Substitutions in a nanobody designed against ribosomal protein uL22

The target was the bacterial large ribosomal subunit protein uL22.

Target sequence: MLVKASASHLPITPRKVQLVAFAIKHMKPAEAVTVLSYLNKNAASYLMKVIMQAVANAKNNHHLAPESLSFDQIIITKGMTLKRFNAGARGRGKPYQRLRSHVTVILKSRPEDDQPLVGPTPPTPITPIKKSKSKK

Starting nanobody, numbered sequentially along the chain: QVQLVESGGGLVQAGGSLRLSCVVSGSFSKTDIMGWYRQAPGKQRELVAAINSEGDTMYVDSVKGRFTISKDNAKKTVYLQMNSLKPEDTADYFCNLERGPHPPSDVWGQGTQVTVSS

This is the structural model for those sequences.
């Protein structure tokens, strides 16, 4: 089951949000919120709020335990809201744009009990394969 | 198709320095994000540093000011300069590459061991 939340027109570039998403993509959502809360970056604050909304949606609307959630996908797309021209660049040279971001966080409920830890857990094959790759 | 090969690990005394390298074979794109993770025995793998195609960097707090991530696009190499090493930095260090935005996928290296003796 997938649960999502999104935010549009965030005043931060997609590349900066992508970097923060890269840092937490292997964490459980609750752990990611904690880590993001003490990063001193605007992109972390925006991503944290979208994650918190997705977790709240899963809990309140679908009655899923936050610990049963994992990241399915973090989608970051660009939006453009501002144009600036460099005064010395041939008048109507290439516009200098300030990019904004659209962020969608998609969480999945964990259908299996073999709970591989998100993040830097060694790949210990301690879990028997209940039905390997059956979700495809 | 894409492979990552780490090197530069080894044994070093506390306060010393090491430079890790991660060479990318295959295609390398501007949308890719690269980073270093580490895993100490009995602990979870954690992010150490990351760099995007525009050169923005991020570090975990425990290494900020001591470690520097950089890249050389001509050599298809990402570096981790580790200064002022501490025994708690002892771990296997893994290079990670996140490819493209659709769908995003990870490539991992085999790892290189860093041991910091006190």
């Amino acid at each position: 089951m997938l649960v999502k939340a999104s935010a549009s027109h965030l005043p931060i570039t997609p590349r900066k949000v992508q970097l923060v998403a890269f840092a937490i993509k292997h964490m459980k959502p609750a752990e990611a919120v904690t880590v993001l809360s003490y990063l001193n970056k605007n992109a972390a604050s925006y991503l944290m709020k979208v994650i918190m909304q997705a977790v709240a949606n899963a809990k309140n609307n679908h009655h899923l335990a936050p610990e049963s959630l994992s990241f399915d996908q973090i989608i970051i797309t660009k939006g453009m809201t501002l144009k600036r021209f460099n005064a010395g660049a041939r008048g109507r040279g290439k516009p200098y744009q300030r990019l904004r971001s659209h962020v969608t966080v998609i969480l999945k409920s964990r259908p299996e009990d073999d709970q591989p830890l998100v993040g830097p857990t060694p790949p210990t094959p301690i879990t028997p394969i209940k039905k390997s790759k059956s979700k495809k | 198709q894409v492979q990552l090969v780490e090197s530069g690990g080894g044994l070093v005394q506390a306060g010393g320095s090491l430079r890790l390298s991660c060479v990318v074979s295959g295609s390398f794109s501007k949308t890719d994000i690269m980073g270093w993770y580490r895993q100490a025995p009995g602990k979870q793998r954690e992010l150490v540093a990351a760099i995007n195609s525009e050169g923005d960097t991020m570090y975990v707090d425990s290494v900020k000011g001591r470690f520097t991530i950089s890249k050389d696009n001509a050599k298809k190499t990402v570096y981790l300069q580790m200064n002022s090493l501490k025994p708690e930095d002892t771990a296997d260090y893994f290079c990670n590459l996140e490819r493209g935005p659709h769908p995003p996928s990870d490539v991992w290296g085999q790892g290189t061991q860093v041991t910091v003796s006190s």

All structures and binding outcomes were predicted by computation, and none was measured.

1. E98K reversed the charge of the binder's CDR3 residue Glu98, which lay against target Phe22 and formed a salt bridge with Lys25. Predicted binding was weaker, and the starting design remained the parent. The variant could not be placed reliably on the target, although repulsion from Lys25 was a plausible cause.

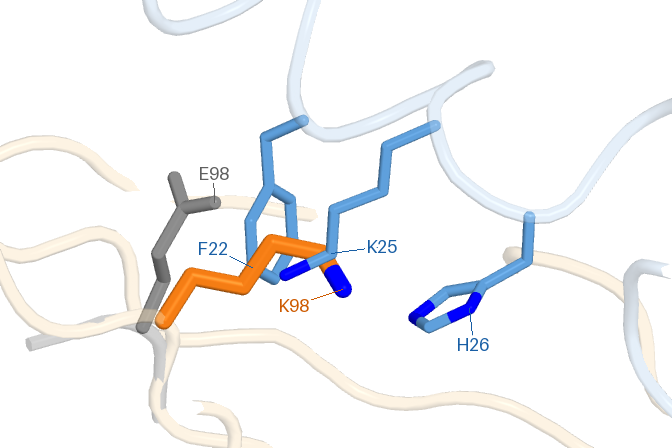
E98K is overlaid on the parent's pose, with the old side chain gray, the new one orange, and target Phe22, Lys25 and His26 blue. Dashes in these pictures mark polar contacts in a single prediction; the description keeps to bonds found in a majority of the models.

2. D106A trimmed CDR3 Asp106, which made a salt bridge with target Lys25 and a hydrogen bond with His26. The prediction was essentially unchanged, so the parent stayed. Ala106 had no stable contact, and the binder shifted, losing hydrogen bonds from its Tyr37 and Asn96 and packing by its Trp108. The contacts did not explain why these losses were tolerated.

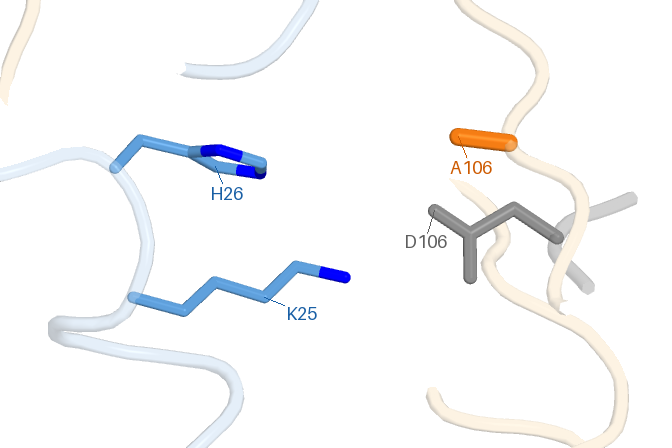
D106A is shown with target Lys25 and His26.

3. E98D shortened the binder's acidic side chain beside target Phe22 and Lys25. The variant came out about level in the prediction and was not kept. Asp98 preserved both the packing and the salt bridge in a shifted pose, suggesting that either length could be accommodated.

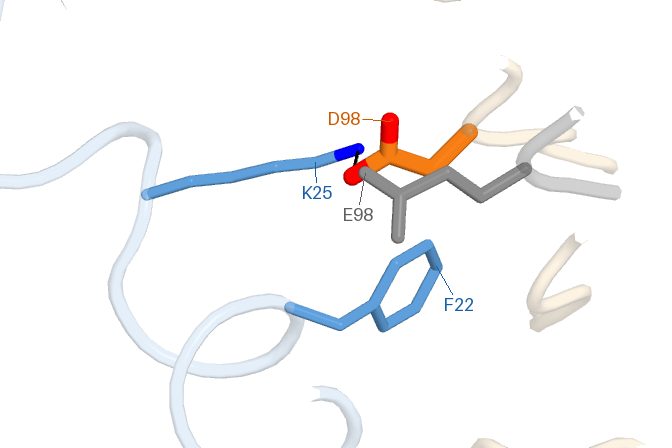
E98D is shown with target Phe22 and Lys25.

4. I33V in CDR1 was combined with P101Y and D106E in CDR3. Ile33 had touched target Gln18, Leu19 and Phe22, Pro101 had no lasting contact, and Asp106 engaged Lys25 and His26. The predicted effect was positive, and this variant became the parent. Val33 and Glu106 kept the same partners, while Tyr101 reached target Pro14, Gln18 and Ile76. The added aromatic surface may have helped, but no substitution was tested alone.

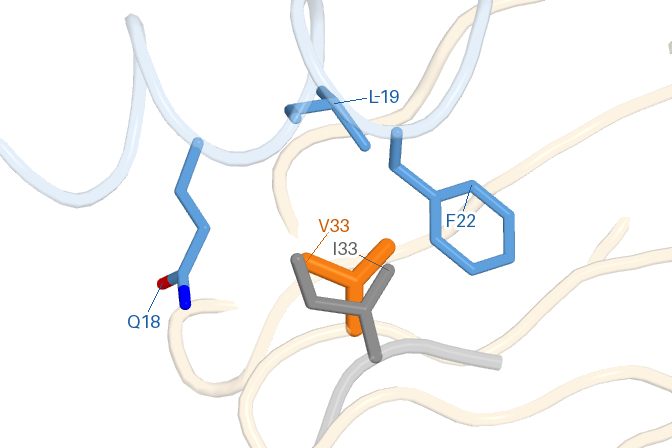
I33V is shown with target Gln18, Leu19 and Phe22.

5. V33I, A50W and P103Y enlarged a residue in each CDR. Val33 had contacted target Gln18, Leu19 and Phe22, Ala50 sat against Phe22, and Pro103 grazed Gln73. The variant fell far behind in the prediction and was discarded. No reliable pose emerged. Isoleucine had already been accommodated at position 33, so crowding by either new aromatic ring seemed the likelier explanation.

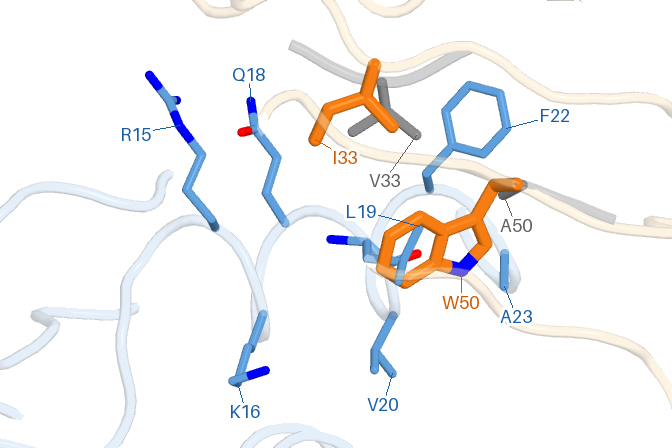
A50W and V33I are overlaid on the parent's pose near target Gln18, Leu19, Phe22 and Ala23.

6. M58I replaced CDR2 Met58, which rested on target Leu19, Val20, Leu39 and Lys41. Predicted binding was stronger, and the substitution was carried forward. Ile58 kept those neighbors and added Ala23. The binder's Asn52 also gained contact with target Leu19, and its Thr57 backbone hydrogen-bonded to Lys41. A branched, less flexible side chain probably suited this largely hydrophobic patch.

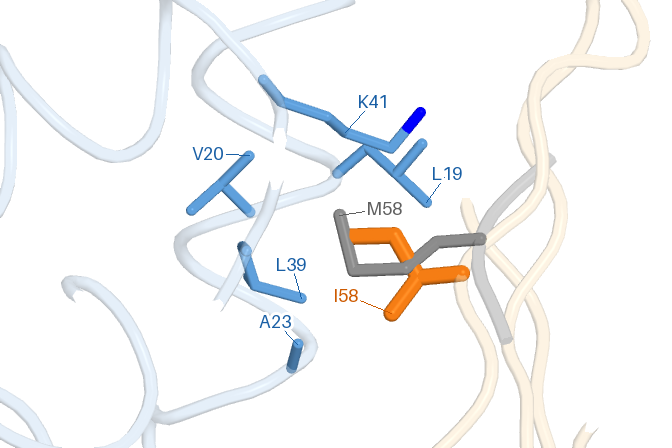
M58I is shown with target Leu19, Val20, Ala23, Leu39 and Lys41.

7. E98Q neutralized the binder's Glu98, which touched target Phe22 and paired with Lys25. There was little predicted effect, and the parent was retained. Gln98 lay against both residues and hydrogen-bonded to Lys25. A neutral polar partner could apparently stand in for the acid, whereas lysine could not.

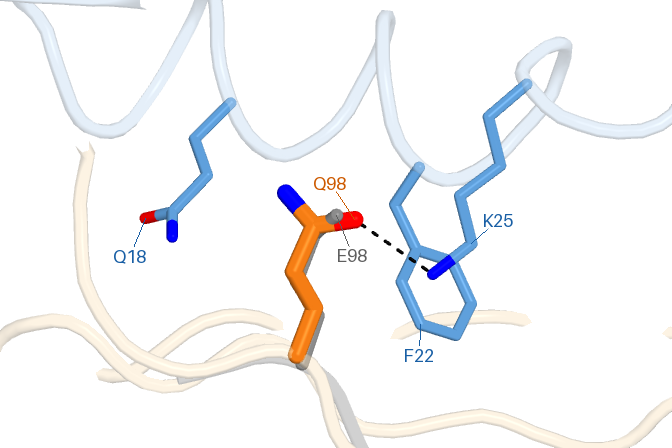
E98Q is shown with target Gln18, Phe22 and Lys25.

8. E54K and D56N in CDR2, together with E98F, replaced acids that formed salt bridges with target Arg15, Lys16 and Lys25, respectively. This combination came out behind in the prediction and was dropped. Lys54 put a positive charge beside Arg15, Asn56 only brushed the target, and Phe98 kept the packing without the charge pair. Poorer complementarity to the basic helix was the likely cause, though the individual effects could not be separated.

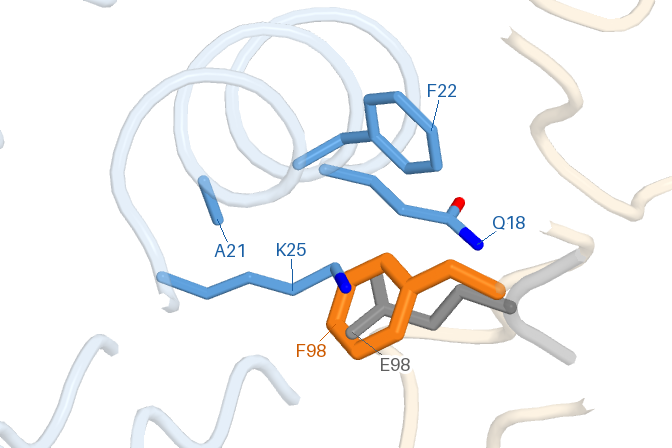
E98F is shown with target Gln18, Ala21, Phe22 and Lys25.

9. H102N and P104R altered CDR3, where His102 lay against target Ile75 and Thr77 and Pro104 scarcely reached Ile74. The pair came out ahead in the prediction, giving a new parent. Asn102 made no persistent contact, but Arg104 formed a salt bridge with target Asp72 and, like the binder's Pro103, settled against Gln73. These interactions with the target strand may have outweighed the lost histidine packing.

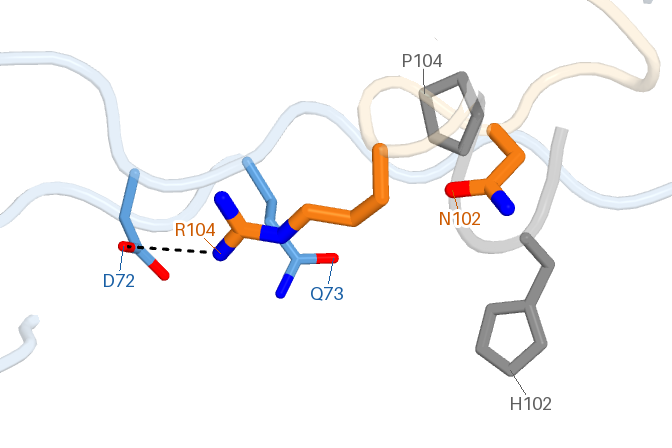
H102N and P104R are shown with target Asp72 and Gln73, with the parent overlaid on the new pose.

10. P103M, R104I and E106L made CDR3 more hydrophobic. Pro103 had touched target Gln73, Arg104 paired with Asp72, and Glu106 engaged Lys25 and His26. Predicted binding was much weaker, so the parent stood. Met103 reached target Ala21, Phe22 and Ile74, Ile104 touched Gln73, and Leu106 touched His26. This packing apparently failed to compensate for the lost salt bridges, although D106A had shown that the charge at 106 was dispensable in the starting design.

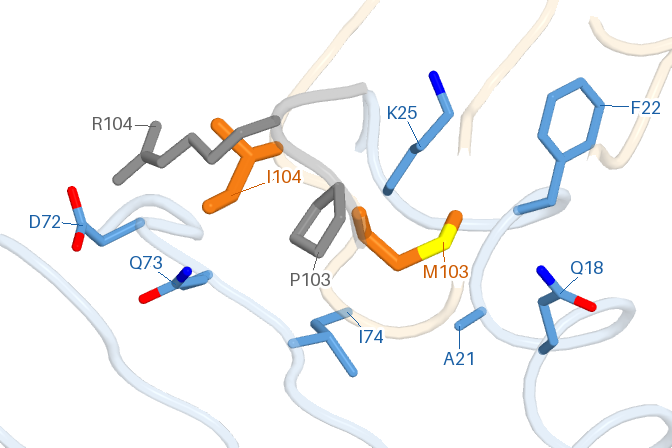
P103M and R104I are shown with target Ala21, Phe22, Asp72, Gln73 and Ile74.

11. S53K in CDR2 accompanied N96H and R104W in CDR3. Ser53 had hydrogen-bonded to target Arg15, Asn96 touched Phe22 and hydrogen-bonded to Lys25, and Arg104 paired with Asp72. The predicted effect was strongly negative, and none was kept. In a shifted pose, Lys53 had no stable partner, His96 retained only target Phe22, and Trp104 lay against Lys25. Losing polar interactions across the site probably contributed.

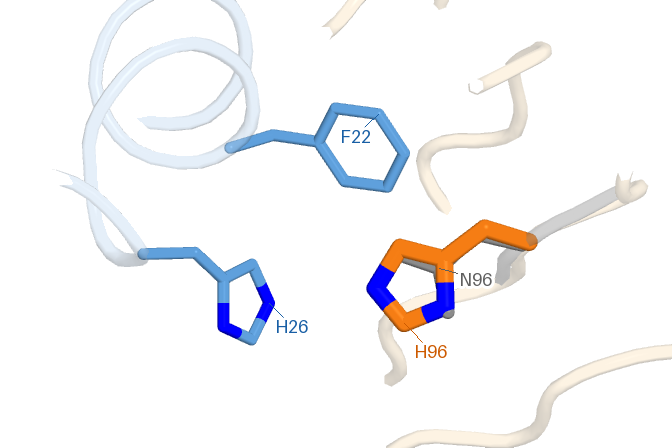
N96H is shown with target Phe22 and His26, with the parent overlaid on the new pose.

12. D56R, L97I and Y101A were made together in the binder. Asp56 had paired with target Lys16, Leu97 skimmed Phe22, and Tyr101 spanned Pro14, Arg15, Gln18, Ile76 and Lys78. The prediction put the variant behind the parent, which was retained. The pose moved, Arg56 faced the like charge of Lys16, Ile97 remained peripheral, and Ala101 lost the tyrosine's contacts. Repulsion and lost packing were both plausible causes.

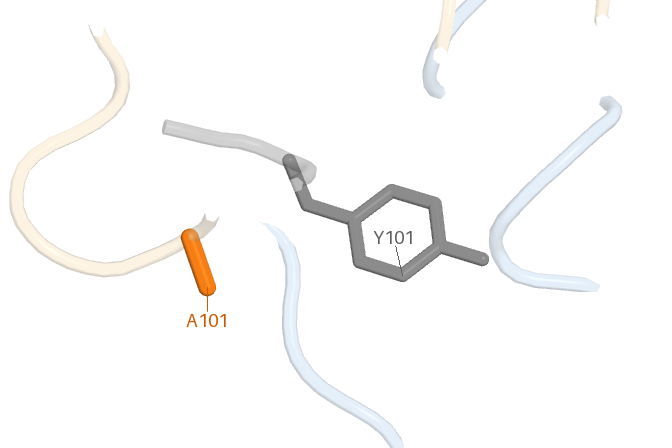
Y101A is shown with the parent overlaid on the new pose and no target residue near enough to draw.

13. R99E reversed the charge of CDR3 Arg99, which made only glancing contact with target Gln18. Predicted binding weakened, and arginine was kept. Glu99 found no steady partner, while the binder's Thr31 lost its backbone hydrogen bond to Gln18 and its Glu98 gained packing against target Lys25. These changes offered no clear explanation, though an indirect effect on loop shape was possible.

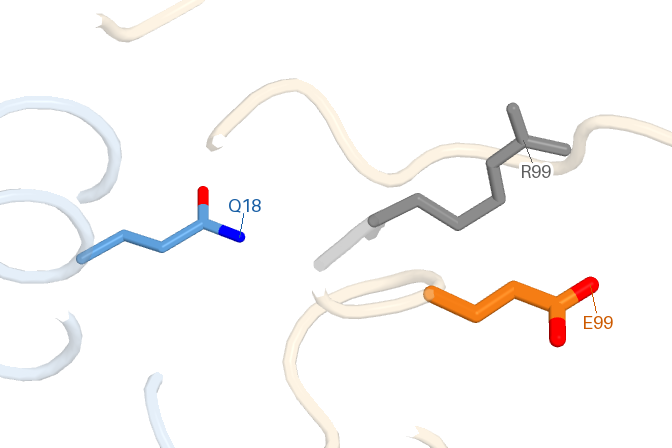
R99E is shown with target Gln18.

14. P103T replaced the CDR3 proline that rested on target Gln73. The predicted effect was positive, and the variant became the parent. Thr103 contacted target Ala21, Lys25 and Ile74, hydrogen-bonding to the Ile74 backbone through both its own backbone and its side chain. The binder's Tyr101 gained a backbone hydrogen bond with target Ile76, and its Asn102 bonded to Gln73. Threonine supplied an amide hydrogen and a hydroxyl that proline lacked, probably helping the loop pair with the target strand.

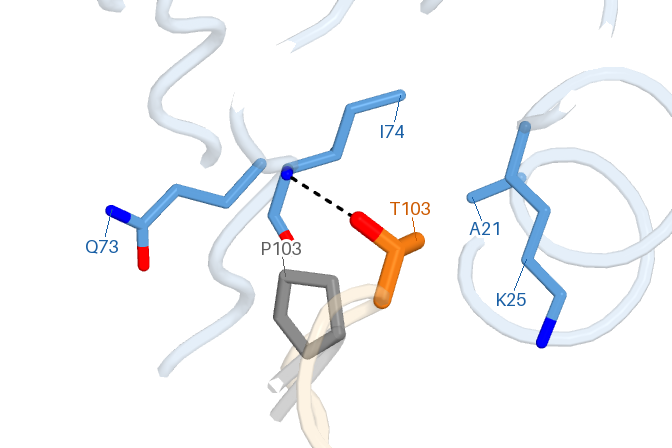
P103T is shown with target Ala21, Lys25, Gln73 and Ile74, with the parent overlaid on the new pose.

15. I58V shortened CDR2 Ile58, which by then touched target Leu19, Ala23 and Leu39. Predicted binding was about the same, and isoleucine stayed. Val58 kept Leu19 and Leu39, suggesting that the Ala23 contact mattered little.

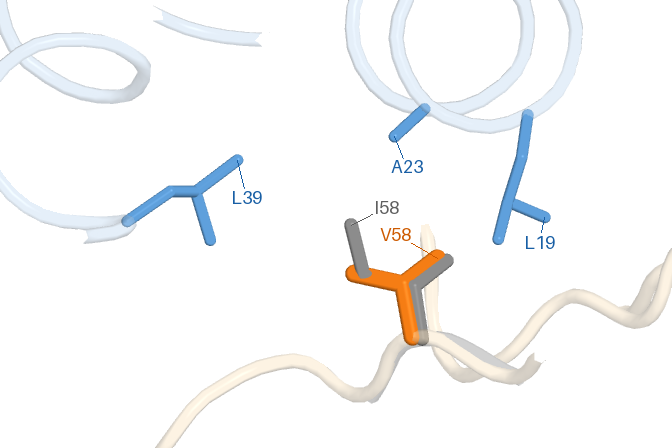
I58V is shown with target Leu19, Ala23 and Leu39.

The best design was variant 14, which carried I33V, M58I, P101Y, H102N, P103T, P104R and D106E. It came out far ahead of the starting nanobody in the prediction, with a confidently modelled interface.

Final sequence: QVQLVESGGGLVQAGGSLRLSCVVSGSFSKTDVMGWYRQAPGKQRELVAAINSEGDTIYVDSVKGRFTISKDNAKKTVYLQMNSLKPEDTADYFCNLERGYNTRSEVWGQGTQVTVSS

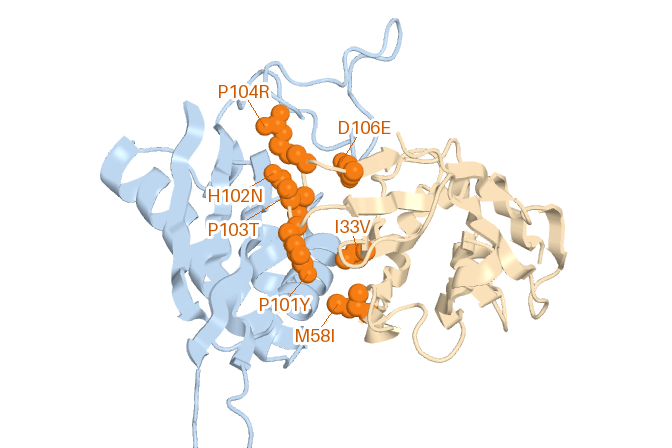
The final complex is shown with the target pale blue, the binder pale orange, and side chains that differ from the start as orange spheres.

Overall, the predictions favored a binder that covered the target helix around Phe22 and extended onto the neighboring strand. The binder's Val33, Tyr37, Leu47, Ala50 and Asn96 surrounded Phe22, while isoleucine or valine at 58 suited target Leu19 and Leu39. Acids at binder positions 54, 56 and 106 complemented target Arg15, Lys16 and Lys25, and position 98 accepted glutamate, aspartate or glutamine. Along the strand, the favored CDR3 had tyrosine at 101 against target Ile76, threonine at 103 bonding to the Ile74 backbone, and arginine at 104 opposite Asp72, though of these only the threonine was tested alone.

The predictions disfavored lysine at binder position 98 and glutamate at 99. With less certainty, because the substitutions came in groups, they also argued against positive charges at 54 or 56, bulky aromatics at 50 or 103, alanine at 101, and trading the polar contacts of CDR3 for hydrophobic packing.